# Side chains at the interface of a minibinder and a DUF1638 protein

The target, a DUF1638 domain-containing protein from Pseudomonadota: MNKTDQILLIACGALAREILALKAANGWDHLHLHCLPANLHHYPDKITPAVEKMVAERRDEFADIFVVYADCGTGGMLQAACDRMGIRMIEGPHCYSFFEGNDTFAALDEMTAFYLTDFSVRQFDAFIWKPLGLDRHPELRDMYFGNYEKLVYQAQLDDPALTKKAKACADKLRLPFERRLTGYGDLSKAISNN

The starting minibinder, 84 residues long: GKGEKVKVKLIEDIKNKTVIVSAAYPKEVSELEVIKSILRATQKELRRIKKEYGRFRILVKVMGEDKDPEDIQEMVQPALINLR

Computed backbone of the complex, before any changes:
């Protein structure tokens, strides 16, 4: 195997299951997935250097690189670095946007919705509850979530166990619950262009 | 007295598309009170910035007298990044 045969996907670990499912369903054997840790969302300043490091280390091994990371709080720095390196990146401010469909998400203009995906439902304690310090200081919940009107669970899979867990997350945050079966939204299209 | 124990400053660095949230506090102030003070001082303005300017990087810089600032940054940074 050499760089002419494969395309490297550098992705957030929060998308690993969805990307692997899409690869299997579409027979995309030419795509090689490498995930960075999902907890880099808590350290957005580490995202861009981690991507730059991976590109520098791996670029000569692959025919092309595609970055499957929404902005994720980098303030556009990741996009700027990708532009400087000549590397394409998925579009959208957050994975919630491309799971809903970027045009649909923009049209909804839901400024007071708190979004969960299958990943953040599975990892609610590790990715949301504990990083916000709510395991130690549960009284902060209303300061964090008091301005939200609802929790929207964007379901990639129609899984009753995940839906039940998502409803429990909404109850824990004291938010009304809404579920949308989004599937993979624009993620499939974005990756298929490789 | 009961003056402000946690001094919080929000600095917009438009050139670098960055907002810096800095906090200074004495070592006796609890973790909870530092977090509350940062949230109270910054949430409205950060929501305005997100609405008006789109994607901005938010840096939290905590300057405790003798505390490790990383613990507080770990709890506050996701809250400020993900809040709407």
């Amino acid at each position: 195997m050499n760089k002419t045969d494969q395309i490297l996907l550098i992705a957030c670990g929060a998308l690993a299951r969805e990307i692997l499912a899409l690869k299997a369903a579409n027979g995309w054997d030419h795509l090689h997935l490498h995930c960075l840790p999902a907890n880099l969302h808590h350290y957005p300043d580490k995202i861009t250097p981690a991507v730059e490091k991976m590109v520098a280390e791996r670029r000569d091994e692959f025919a092309d690189i595609f970055v499957v990371y929404a902005d994720c709080g980098t303030g556009g720095m990741l996009q700027a670095a990708c532009d400087r390196m000549g590397i394409r990146m998925i579009e959208g401010p957050h994975c919630y946007s491309f799971f809903e469909g970027n045009d649909t998400f923009a049209a909804l203009d839901e400024m007071t919705a708190f979004y969960l995906t299958d990943f953040s439902v599975r990892q609610f304690d590790a990715f949301i509850w504990k990083p916000l310090g709510l395991d130690r200081h549960p009284e902060l919940r209303d300061m964090y979530f008091g301005n939200y009107e609802k929790l929207v669970y964007q379901a990639q899979l129609d899984d009753p166990a995940l839906t039940k867990k998502a409803k429990a997350c909404a109850d824990k945050l004291r938010l009304p619950f809404e579920r949308r079966l989004t599937g993979y939204g624009d993620l499939s299209k974005a990756i298929s262009n490789n | 007295g009961k003056g402000e124990k946690v001094k919080v400053k929000l600095i917009e660095d438009i050139k670098n598309k960055t907002v810096i949230v800095s906090a200074a506090y004495p070592k006796e102030v609890s973790e909870l009170e530092v977090i509350k003070s940062i949230l109270r001082a910054t949430q409205k303005e950060l929501r305005r910035i997100k609405k008006e300017y789109g994607r901005f990087r938010i840096l939290v810089k905590v300057m405790g007298e003798d505390k490790d600032p990383e613990d507080i940054q770990e709890m506050v940074q996701p809250a400020l990044i993900n809040l709407r």

The binder's first helix lies along target residues Arg136 to Tyr144, while its second reaches from target Leu132 across to His42 and Pro44. Its third strand faces target Asp45, Thr74 and Met77, and its C-terminal loop rests by target Tyr148.

All structures and binding effects here are computed, not measured, and may be mistaken. Each candidate makes a substitution in the template, meaning the best design so far.

## The third strand and the two helices

Next to the template, the R57K variant is predicted to bind the target about equally well. On the third strand, Arg57 forms a salt bridge with target Asp45 and lies against Thr74 and Met77. Lysine keeps the charge and still touches Asp45 and Thr74, but loses the bridge and the Met77 contact, suggesting that the bridge adds little. The template keeps arginine.

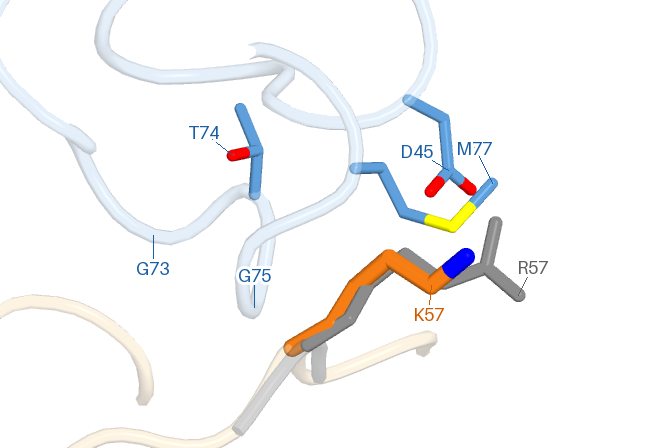
R57K, with the old side chain in gray, the new one in orange, and target residues including Asp45, Thr74 and Met77 in blue. In every panel, a dashed line is a polar contact in that particular model; the discussion ignores those that don't recur across predictions.

Put simply, M75K is expected to make the binder stick less tightly. Met75, on the second helix, nestles against target Leu132, Gly133 and Arg136. The lysine variant cannot be placed reliably, so its contacts are unknown, but a positive charge is plausibly unwelcome between a leucine and an arginine. The candidate is dropped.

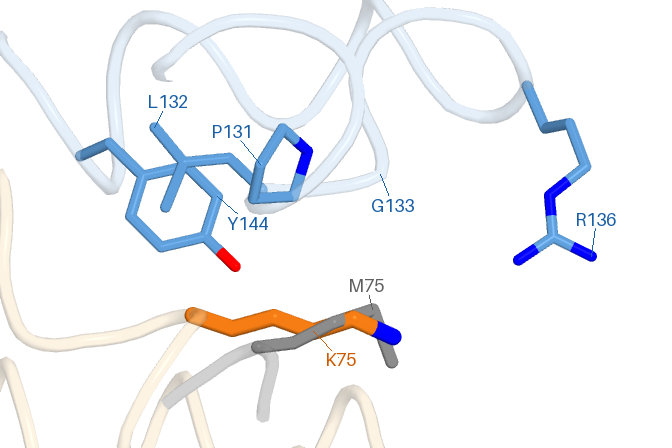
M75K, shown with target Leu132, Gly133 and Arg136.

The predicted effect of I81Y on binding is roughly neutral. Ile81, late in the second helix, touches target Pro44. Tyrosine keeps that contact and reaches target Cys72 and Gly73, hydrogen-bonding to their backbone. Polar groups must give up water to pair with each other, which may explain why the new bonds bring no clear gain. Isoleucine stays.

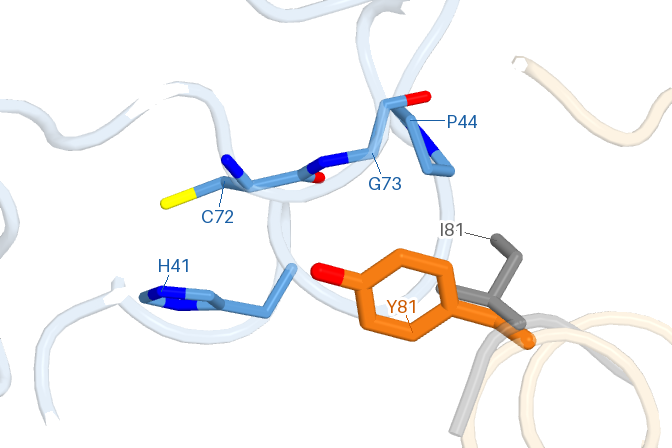
I81Y beside target Pro44, Cys72 and Gly73.

The Q43M variant is modelled to bind about as well as the template. Gln43, on the first helix, hydrogen-bonds to the backbone of target Met143, whereas methionine only grazes Met143 and Tyr144. The bond appears dispensable, but the substitution offers no advantage and is not kept.

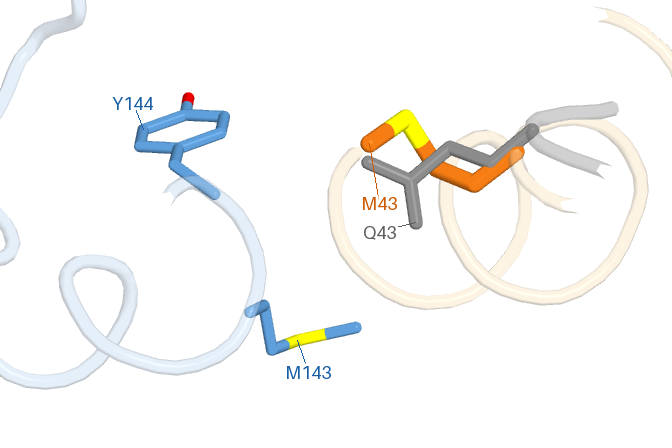
Q43M near target Met143 and Tyr144.

M75W leaves the binder sticking much as before, by prediction. Like methionine, tryptophan contacts target Leu132 and Gly133, but it trades Arg136 for His137 and hydrogen-bonds to Tyr144 and the Leu132 backbone. Meanwhile, binder Glu31 loses its salt bridge to target Arg136 and its hydrogen bond to His137. Gains and losses may cancel, and Met75 remains.

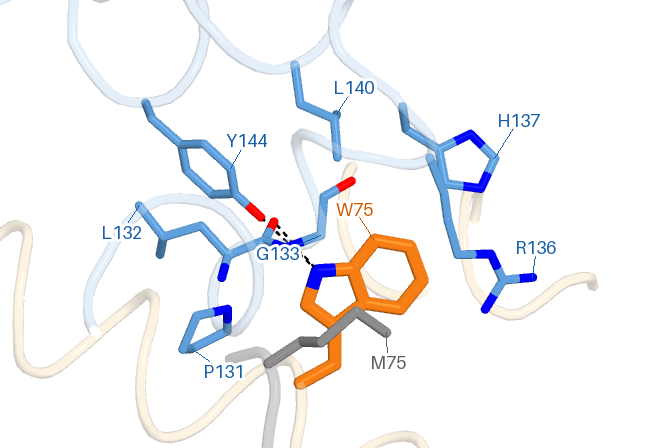
M75W among target Leu132, Gly133, Arg136, His137 and Tyr144.

The computed effect of L32H is also about neutral. Leu32, on the first helix, leans on target His137, Glu139 and Leu140. Histidine gives up Leu140 and adds a hydrogen bond to Glu139, while binder Gln43 loses its bond to the target backbone. This partly polar patch seems to accept either side chain, and the template is unchanged.

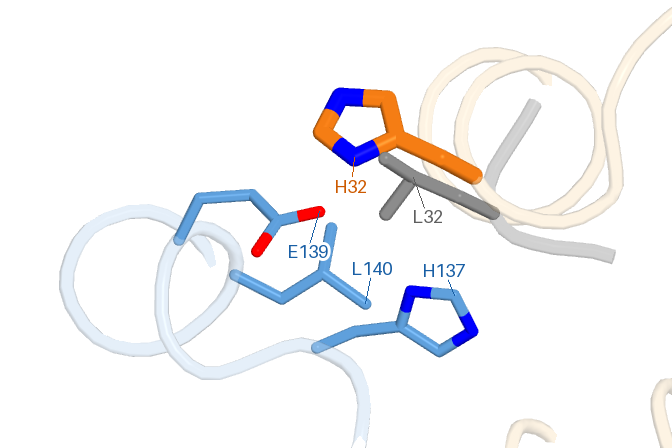
L32H facing target His137, Glu139 and Leu140.

## The loops, the strand and the first helix

Compared with the template, the L83F variant has about the same predicted affinity. Leu83, in the C-terminal loop, sits against target Tyr144 and Tyr148. Phenylalanine retains only Tyr144, and binder Arg47 parts from target Asn147. The larger ring evidently finds no extra surface to use, so leucine stays.

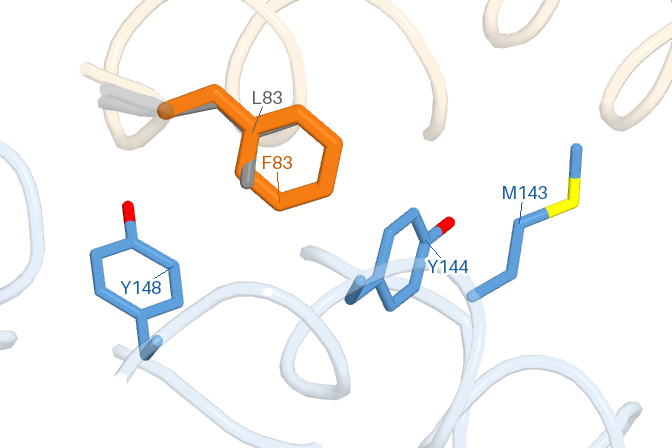
L83F with target Met143, Tyr144 and Tyr148.

In short, R57M is predicted to make the binder stick more tightly. Methionine gives up the salt bridge, yet still touches target Asp45, Thr74 and Met77, and adds Pro44. Since lysine brings no benefit at this strand position, the likely lesson is that the patch prefers an uncharged, flexible side chain despite its aspartate. This candidate becomes the template.

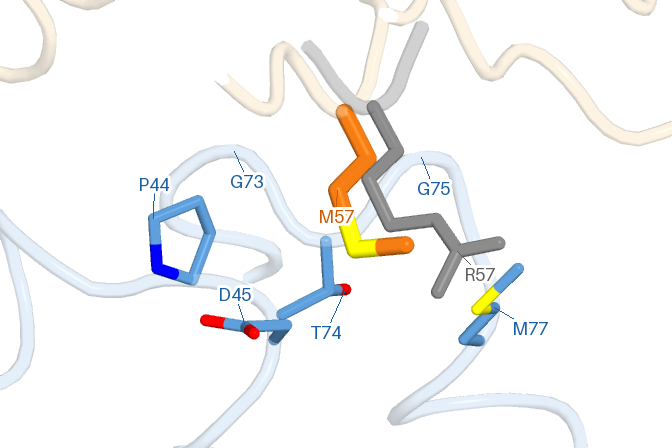
R57M against target Pro44, Asp45, Thr74 and Met77.

Q43L has an essentially neutral effect on modelled binding. Leucine cannot make glutamine's hydrogen bond to the backbone of target Met143, and scarcely reaches that residue. Elsewhere, binder Arg55 gains a salt bridge with target Asp71 and a contact with Gly75, to no clear net benefit. Position 43 again looks tolerant, and glutamine is retained.

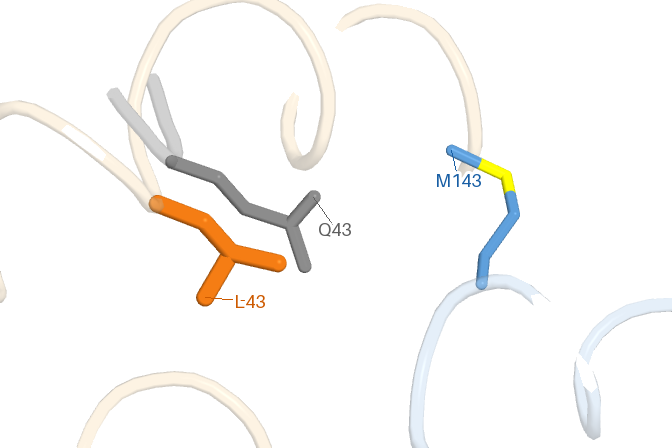
Q43L near target Met143.

Next to the template, the D68N variant is predicted to bind better. Neither aspartate nor asparagine at this loop position keeps a lasting contact with the target, although binder Glu31 now rests against target His137 and binder Arg55 against target Gly75. Removing a negative charge might alter the loop's shape or longer-range electrostatics, but the contacts do not settle the cause. The template now carries R57M+D68N.

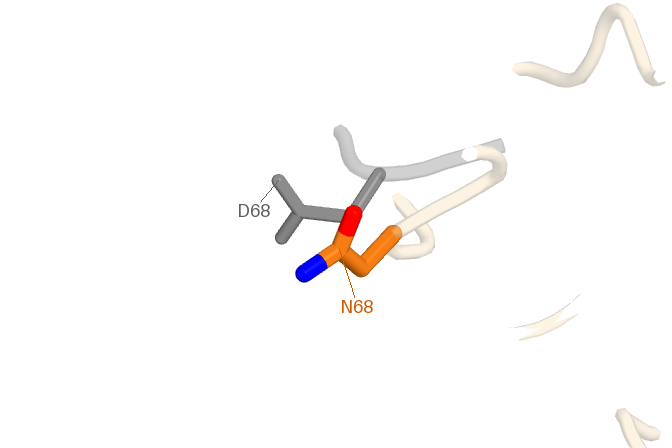
D68N, with no target residue close enough to be drawn.

## The surfaces facing target Pro44, Leu132 and Tyr144

Put simply, Q77Y is expected to loosen the binder's hold. Gln77, on the second helix, only brushes target His42 and Pro44, while tyrosine presses against both. Binder Ile81 loses its contacts with those same residues, so the ring may be displacing a useful neighbor. A new hydrogen bond from binder Glu74 to target Tyr43 does not rescue the candidate, which is dropped.

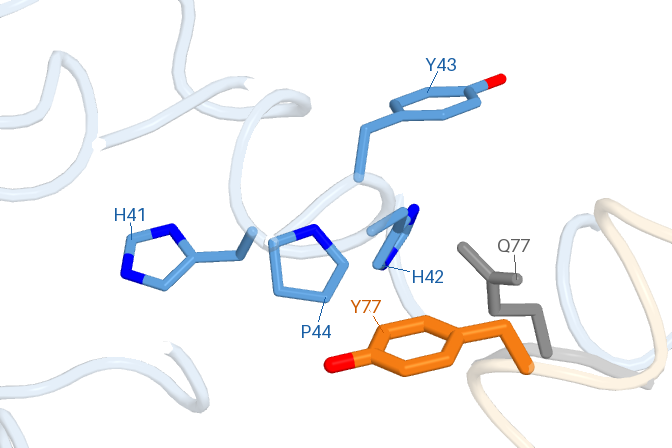
Q77Y beside target His42, Tyr43 and Pro44.

The predicted effect of M57R, a return to the starting residue, is detrimental. Methionine touches target Pro44, Asp45, Thr74 and Met77, but the restored arginine reaches only Thr74 and does not recover its salt bridge. This supports the inference that uncharged packing suits the patch. Met57 stays.

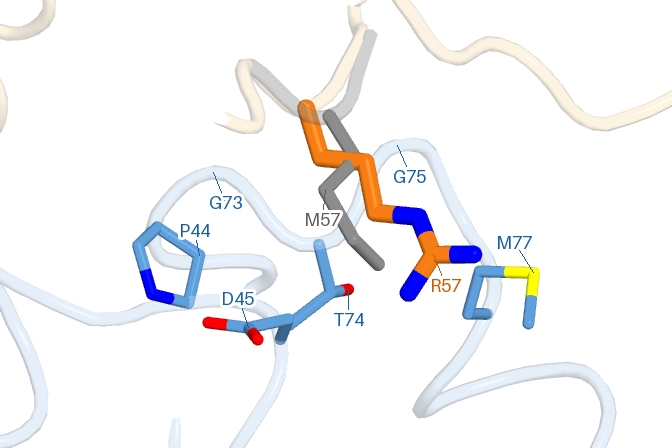
M57R with target Pro44, Asp45, Thr74 and Met77.

Against the template, the M75L variant is computed to bind far worse. Leucine keeps methionine's contacts with target Leu132 and Gly133 but loses Arg136. Tryptophan loses that contact too, without a net penalty, so the contacts alone do not explain so large a drop. Perhaps the shorter, branched leucine fits poorly and lacks tryptophan's compensating hydrogen bonds. Methionine is kept.

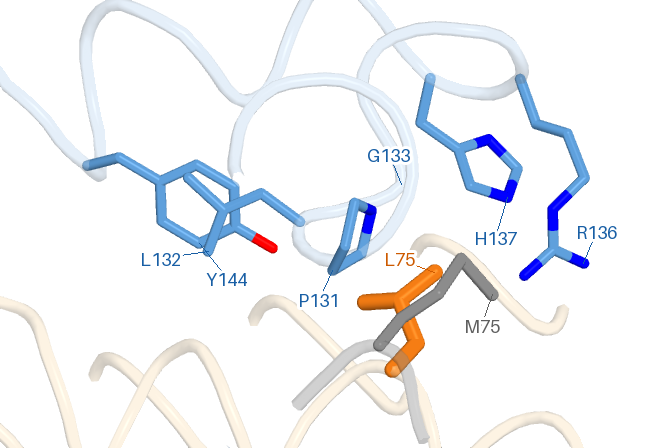
M75L among target Leu132, Gly133 and Arg136.

Q77F makes the binder stick less tightly in the prediction. Like tyrosine, phenylalanine settles on target His42 and Pro44, which glutamine only skims. Binder Pro78 and Ile81 both lose touch with His42, and binder Met75 with target Arg136. Since rings with and without a hydroxyl both fare worse, bulk is the likelier problem. Gln77 remains.

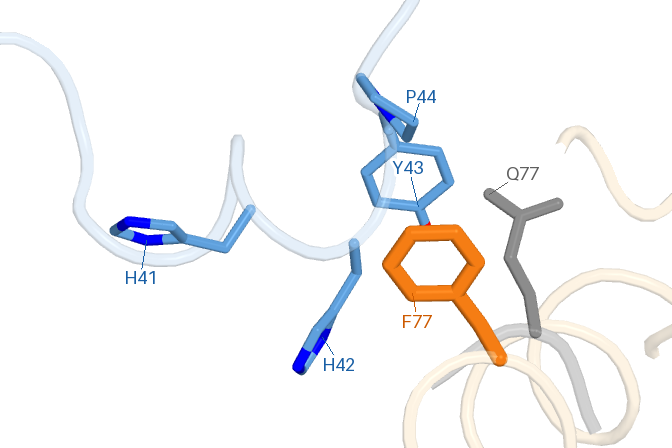
Q77F beside target His42, Tyr43 and Pro44.

The effect of L39K on predicted binding is severely detrimental. Leu39, on the first helix, lies against target Met143 and Tyr144. With lysine, no trustworthy arrangement of the complex emerges, so there are no new contacts to read. Burying a charge against this largely nonpolar surface is probably costly, and the candidate is discarded.

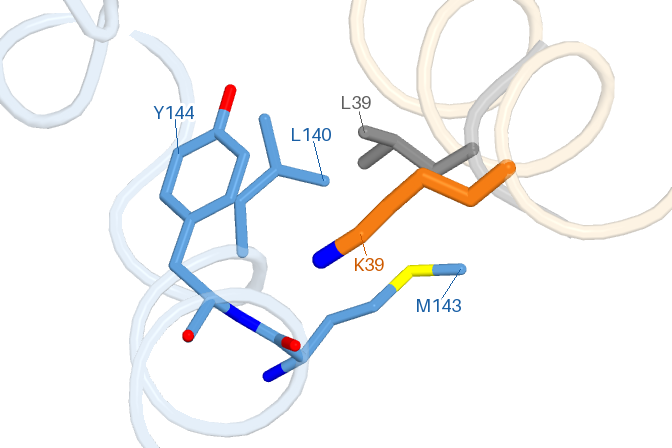
L39K, laid onto the earlier design's pose, with target Leu140, Met143 and Tyr144.

Next to the template, the P78Y variant is predicted to bind better. Pro78, on the second helix, contacts target His42, Pro131 and Leu132. Tyrosine preserves these contacts and adds a hydrogen bond to the backbone of target Phe127. Binder Asp71 gains a salt bridge with target Arg136, and binder Glu74 a hydrogen bond with target Tyr43, while binder Met75 and Ile81 lose touch with Arg136 and His42, respectively. The benefit may come from the new bonds, from relieving a helix of proline, or from both. The substitution is kept.

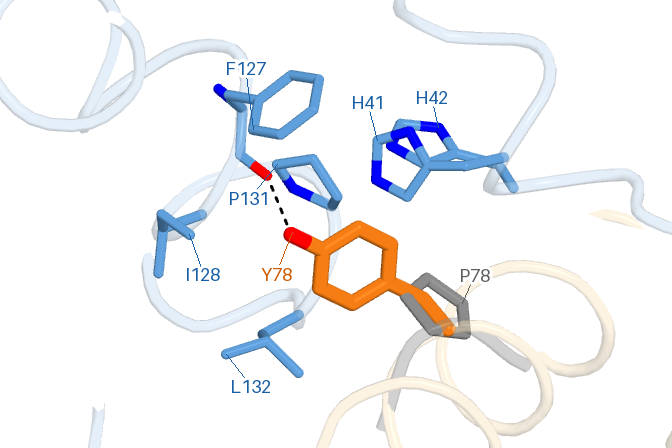
P78Y among target His42, Phe127, Pro131 and Leu132.

## The whole interface

The best design carries R57M+D68N+P78Y. It is predicted to bind far better than the starting design, and its interface is modelled with confidence.

Its sequence: GKGEKVKVKLIEDIKNKTVIVSAAYPKEVSELEVIKSILRATQKELRRIKKEYGRFMILVKVMGEDKNPEDIQEMVQYALINLR

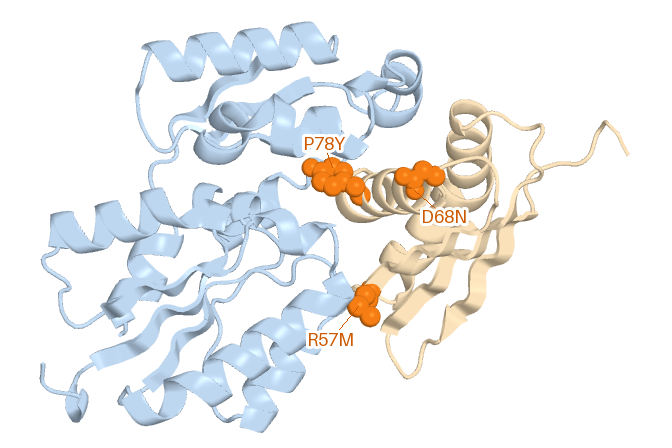
The final complex, with the target in pale blue, the binder in pale orange, and the side chains of R57M+D68N+P78Y as orange spheres.

The predictions favor a binder that covers this target's nonpolar patches with uncharged side chains. On the binder, that means leucine at 39 against target Met143 and Tyr144, methionine at 57 against target Pro44 and Met77, and methionine at 75 against target Leu132 and Gly133, where tryptophan is also tolerated. They also favor tyrosine at binder position 78, within reach of the target's Phe127 backbone, and asparagine over aspartate at 68, for reasons that remain unclear.

Binder positions 32, 43, 81 and 83 accept the substitutions tried without clear gain, even when hydrogen bonds are added. The choices to avoid, by these predictions, are lysine at 39 or 75, leucine at 75, a positive charge in place of methionine at 57, and a bulky aromatic ring at 77.